# Varying a minibinder against ribosome hibernation promoting factor

The target, ribosome hibernation promoting factor from Candidatus Aerophobetes: MQIDISGSRICITEQIDGYIKKKLSSLNKYFRRILSIRVTIKAEKDAYLTEISVIADGVTVHGNGIDSDLYNSIEAGIHKVNRQAKKHKEKIKSHRSRDTLAGKRTSYLSSPGSSGAEHKTVYTTKEIAKPMTADEAVMQLEMEGSRFFIFLNSNTNQINVAYKKENGAFVVIEPQV

The starting binder, with 63 residues in a three-helix fold: SSRRRRVARRLIRLLERAYEAYGNQERWIEILREMFNEARRHRFSVVELRRFSYIGLALAEAQ

The two are predicted to dock like this:
């Protein structure tokens, strides 16, 4: 297994390198054979962009993360690749496929319930800090695909949580404190 | 700062549990209320809480 870590406008220290390799070792529980992992970290004006590509078991999985904090951007990228790796393993478990690993239509990775998954995990810290209405928070919740979304309600100046009920209705909770 | 980091870890753990408990509304709301009380007591911002929720989601989905 070869892990290549490179930086643009950032120096990849031994601490950063070791942290990334430690966190990516968890991918071994989802794949039988990992051929290569490529990690690219770019320092931008207000954020770090982490991009991760994993070639394993006849598939390629991708993940990215954007955050003003370096380690948060890395964690977001790792989260995406772990999620795709878990879906890959569950697909093999639930189906005995004759198509083999050569079934590279790539639908393995992204088509089953993953549409828009990459868009759902990409954030900027400026949008996170901004007060928003309940309607805006619901849109962000849908874009993220998260179970809930914590926001500052512009109408009340209180922290609220938006979530989607099983019947598809959206609810906004103002926690009592 | 070491106290703040310990509370941040606890908040991340609470948010991880909230993601895991989502199908149980009473339990889920109880966890969120505890998270909110801790965050207010130690003056964490909405920006920090959102960041912790992304980490909590990542931890919950890695299982």

The site centres on strands near the target's C-terminus, where hydrophobic F148, I150, I159, V161 and I173 lie alongside R147 and Y163. Binder helix 1 rests on target F148, helix 2 runs from target Y163 to the chain's tail, and helix 3 covers the area around target I150. All structures and binding changes here are computed, not measured, and each outcome reflects how a model rates the variant's predicted interface.

## Q25D/Y54D/E61D

What happens when Q25D/Y54D/E61D places aspartates in helices 2 and 3?

The modelled interface improves, making this variant the current lead. Binder D25 keeps the hydrogen bond to target Y163, D54 gives up the tyrosine's bond to target E144, and D61 forms a salt bridge with target R147 that the longer glutamate did not. As the binder resettles, its F36 reaches target N160 and its R40 leaves target V177. The new charge pair may help, but this step cannot separate the three substitutions.

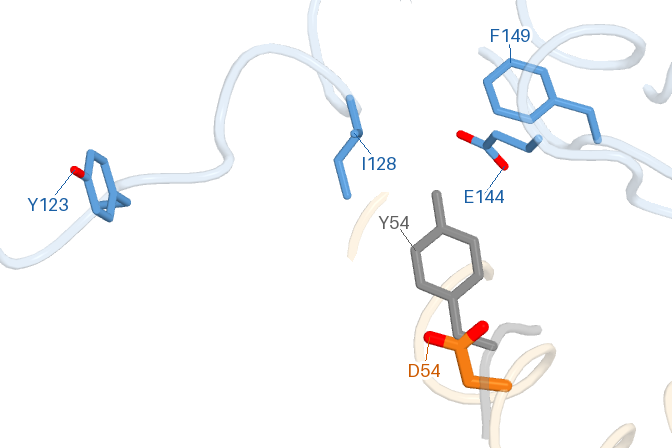
Y54D, with the old side chain in gray, the new one in orange, and target Y123, I128, E144 and F149 in blue. Each close-up shows one of several predicted models, with close polar atoms joined by dashes; some don't hold up in repeat predictions, and the text doesn't count them.

## L49F

How does L49F, an aromatic ring in helix 3, fare?

Predicted affinity decreases, so leucine stays. Binder L49 sits against target I150 and I159, whereas the variant cannot be placed reliably on the target. The rigid ring may fit these isoleucines less well than leucine does.

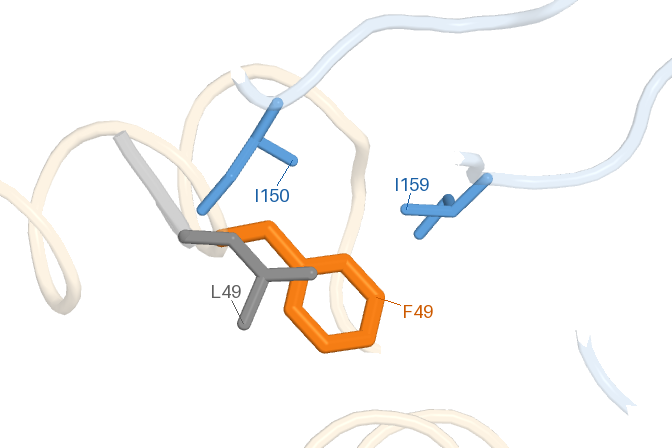
L49F overlaid on the earlier pose, beside target I150 and I159.

## F36L

What about the reverse exchange, F36L, in helix 2?

Predicted affinity increases greatly, and the substitution is kept. Binder L36 touches the same target residues as the phenylalanine: I159, N160, V161, I173, E174 and P175. The binder moves, however, bringing its I29 and R33 onto target I173 and its L32 from target V161 to F148, while its Y22 loses target Y163 and K164. The smaller side chain plausibly lets helix 2 seat better while still covering the hydrophobic patch.

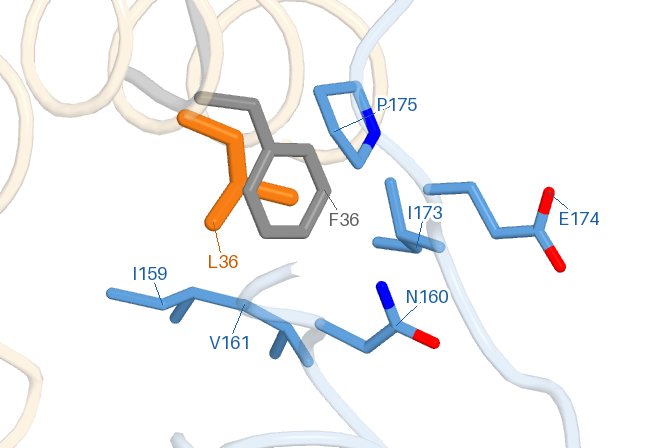
F36L among target I159, N160, V161, I173, E174 and P175, with the old binder overlaid on the new pose.

## R5L/L32K/L49G

Where does R5L/L32K/L49G, one substitution per helix, take the design?

It gives a far poorer predicted binder and is dropped. In the current lead, R5 touches target S68, L32 meets target F148 and I173, and L49 covers target I150 and I159. The variant has no dependable placement to compare. Burying a lysine is usually costly, and glycine both removes packing and loosens a helix, but no single substitution can be blamed.

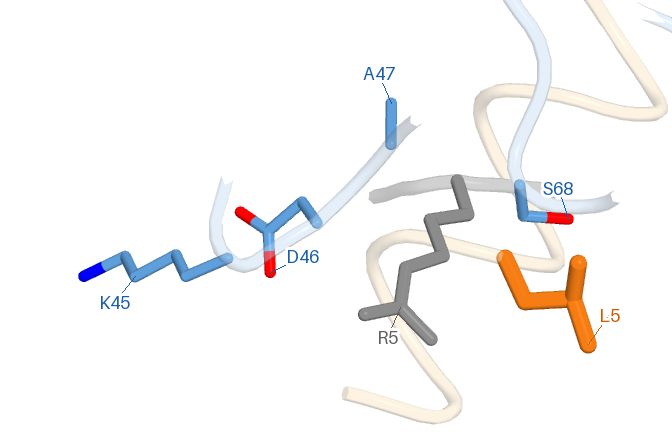
R5L overlaid on the earlier pose, near target K45, D46, A47 and S68.

## I55Y

Does I55Y, in helix 3, make a difference?

Predicted affinity stays about level, and the current lead stands. Although the binder shifts, neither side chain makes lasting contact with the target, which may explain the tolerance.

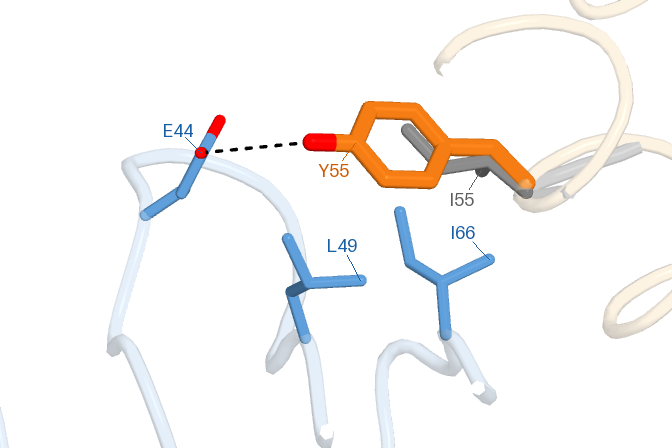
I55Y with target E44, L49 and I66, the old binder overlaid on the new pose.

## R5M

What follows when R5M removes a charge from helix 1?

The modelled interface is essentially unchanged in quality, so arginine stays. Binder R5 rests on target S68, which methionine only grazes in a shifted pose. This contact seems to contribute little.

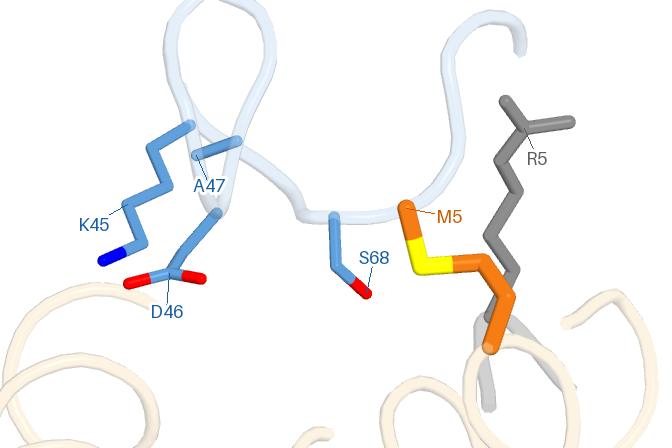
R5M near target K45, D46, A47 and S68.

## F44H

How does the loop between helices 2 and 3 respond to F44H?

The modelled interface deteriorates, and phenylalanine is retained. Both rings merely brush target I159, so local contacts do not explain the result. Binder A18 does lose its packing on target F148, hinting that the more polar histidine acts indirectly.

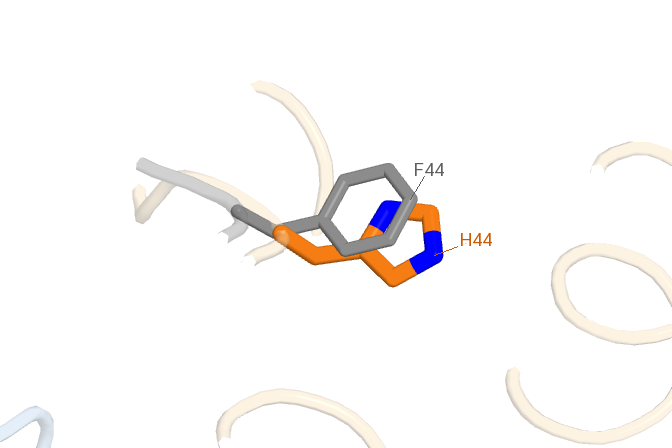
F44H, with no target residue near enough to draw.

## R40Y

What does R40Y do in helix 2?

It makes a poorer predicted binder and is set aside. In the current lead, R40 lies against target P175 and hydrogen-bonds to target Q158 and the Q176 backbone. Tyrosine trades these for packing on target V177, and the repositioned binder adds a contact between its V46 and target L152. A flexible, positively charged side chain may suit the target's tail better than a ring.

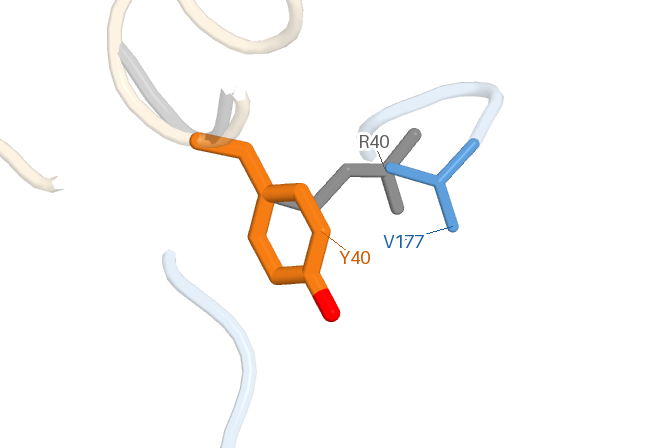
R40Y beside target V177, with the old binder overlaid on the new pose.

## W28S

What is the effect of W28S, which shrinks a helix 2 side chain?

Predicted affinity increases, and this variant becomes the current lead. Serine still touches target Y163, as tryptophan did. Nearby, binder Y22 regains its packing on target Y163 and its hydrogen bond to the target K164 backbone, and binder D25 again hydrogen-bonds to that target tyrosine. The bulky indole may have kept these neighbours from their partners.

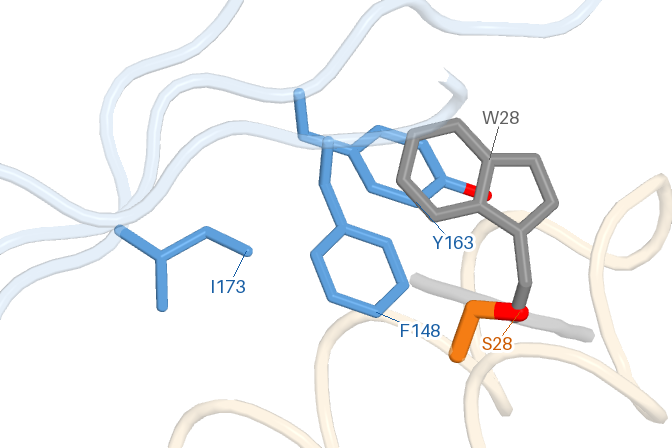
W28S with target F148, Y163 and I173.

## R40K

How does R40K, which keeps the charge in helix 2, compare?

Predicted affinity hardly moves, and arginine remains. Lysine preserves the packing on target P175 but lacks the hydrogen bond to the target Q176 backbone. Taken with R40Y, this suggests that the proline contact or the charge matters more than that bond.

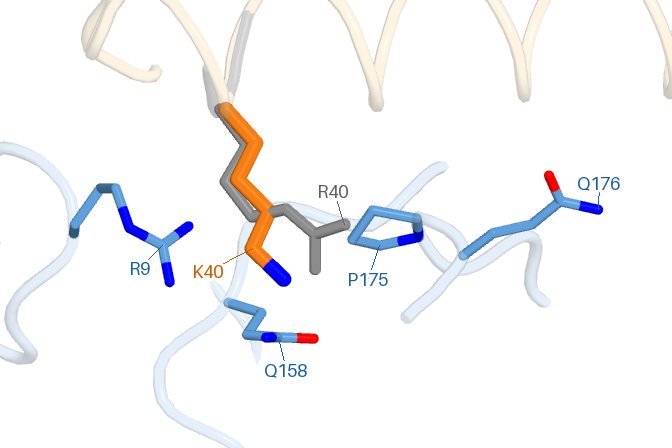
R40K with target R9, Q158, P175 and Q176, the old binder overlaid on the new pose.

## R51I

What if R51I puts a branched hydrophobic residue in helix 3?

The modelled interface deteriorates sharply, so the substitution is discarded. Binder R51 lies against target Y123 and forms a salt bridge with target E127. Isoleucine does neither, only skimming target N64 in an altered pose. Binder Y22 also loses its bond to the target K164 backbone, and binder R50 its packing on target I150. Arginine's reach and charge probably help hold the binder in position.

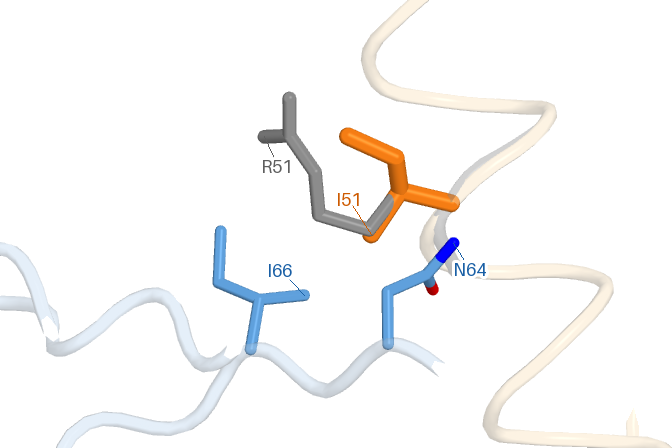
R51I near target N64 and I66, with the old binder overlaid on the new pose.

## A62H

Does A62H, at the end of helix 3, alter anything?

The variant is about as good a predicted binder and is not adopted. Neither alanine nor histidine engages the target consistently, so the ring apparently adds nothing to the interface.

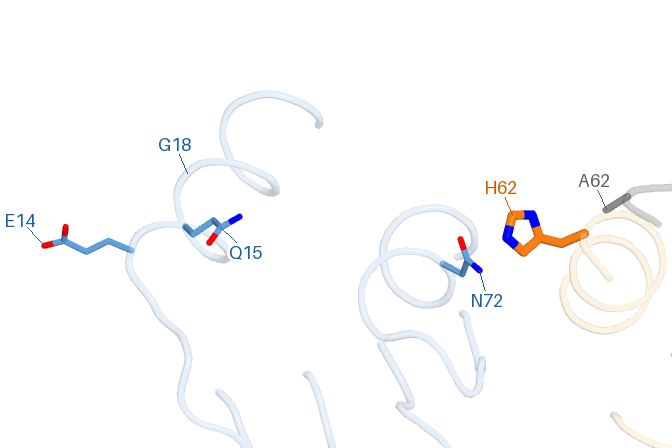
A62H with target E14, Q15, G18 and N72.

## L49Y

How is a tyrosine received in helix 3 with L49Y?

Predicted affinity decreases, leaving the current lead in place. Tyrosine still meets target I150 and I159, but the binder shifts. Since phenylalanine also fares worse than leucine, this spot seems to prefer an aliphatic shape to an aromatic one.

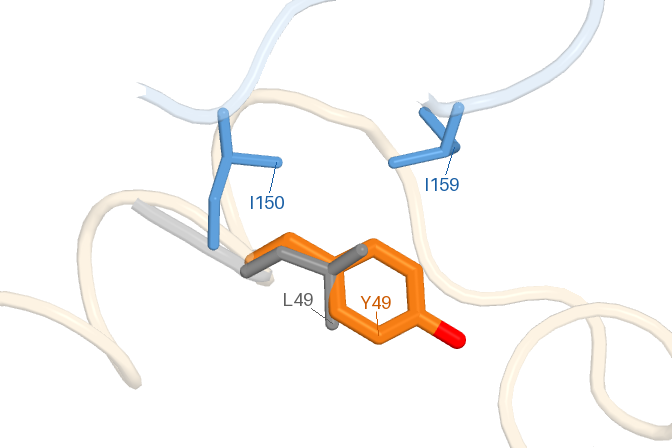
L49Y against target I150 and I159, with the old binder overlaid on the new pose.

## S1Y

What comes of S1Y at the binder's N-terminus?

The result is a poorer predicted binder, so serine stays. Binder S1 has no stable partner, and tyrosine makes only glancing contact with target D46. Elsewhere, binder V47 comes away from target E127, though the contacts do not show why.

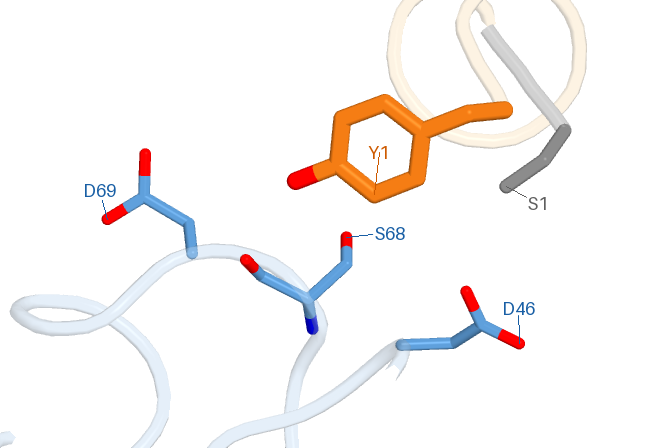
S1Y near target D46, S68 and D69, with the old binder overlaid on the new pose.

## D61Y

What happens when D61Y swaps a helix 3 acid for a ring?

Predicted affinity is much the same, and aspartate is retained. The salt bridge with target R147 gives way to packing on target D57, and as the binder moves, its Y22 loses target Y163 and K164. Either the new packing compensates or those interactions are not essential.

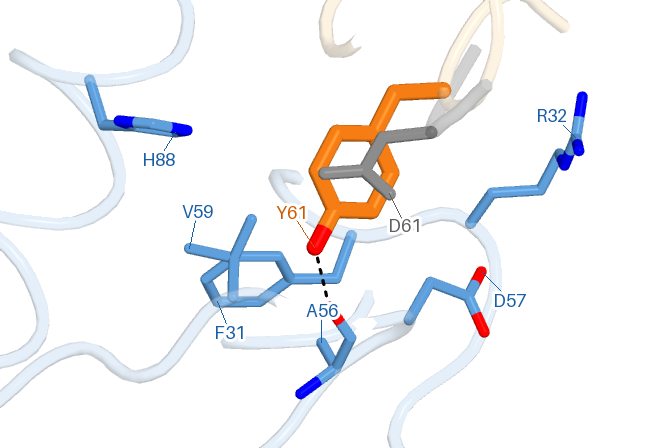
D61Y with target F31, R32, A56, D57, V59 and H88, the old binder overlaid on the new pose.

## Q63R

Does a positive charge at the binder's C-terminus, from Q63R, matter?

The modelled interface is neither clearly better nor worse, so glutamine stays. Neither residue holds a contact with the target. Binder V47 loses target E127 here too, so that loss alone is unlikely to explain the S1Y result.

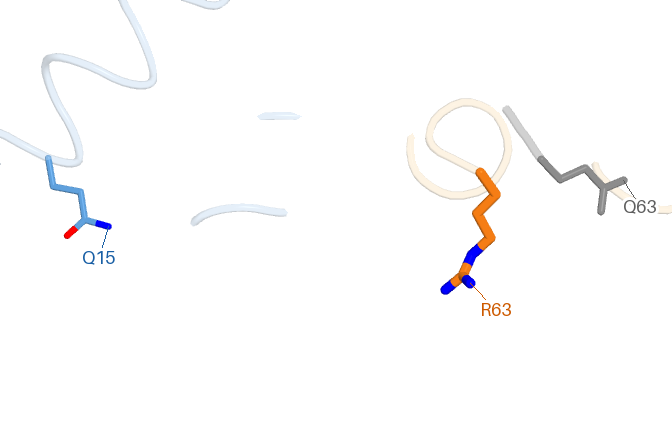
Q63R near target Q15.

## The best design and what the target wants

The best design carries Q25D/W28S/F36L/Y54D/E61D and is a far better predicted binder than the start: SSRRRRVARRLIRLLERAYEAYGNDERSIEILREMLNEARRHRFSVVELRRFSDIGLALADAQ

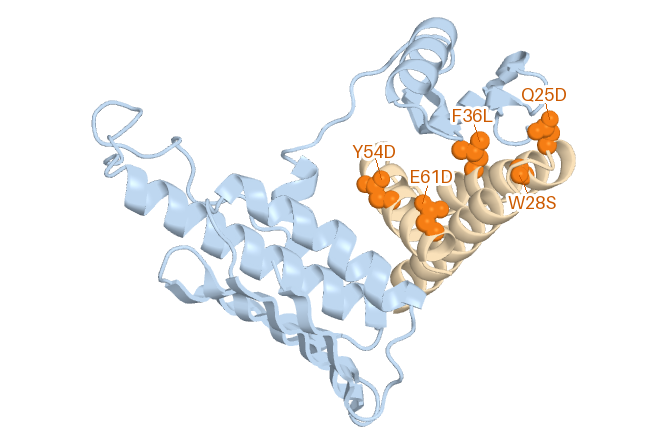
The whole complex, with the target in pale blue, the binder in pale orange and side chains that differ from the start as orange spheres.

The predictions favor a hydrophobic centre of moderately sized side chains. Binder L15, A18, Y19 and L32 gather on target F148, binder L36 covers target I159, V161 and I173, and binder L49 meets target I150 and I159. Leucine does better than the aromatic residues tried at both 36 and 49. At binder position 28, serine is preferred to tryptophan, apparently leaving room for binder Y22 and D25 to hydrogen-bond around target Y163.

Toward the edges, the predictions favor arginine at binder position 51, facing target Y123 and E127, and arginine or lysine at 40, against target P175. Binder positions 5, 55, 61, 62 and 63 tolerate the single substitutions tried, without gain. The models argue most strongly against R51I and the combination R5L/L32K/L49G, and also against tyrosine at binder position 1 or 40 and histidine at 44.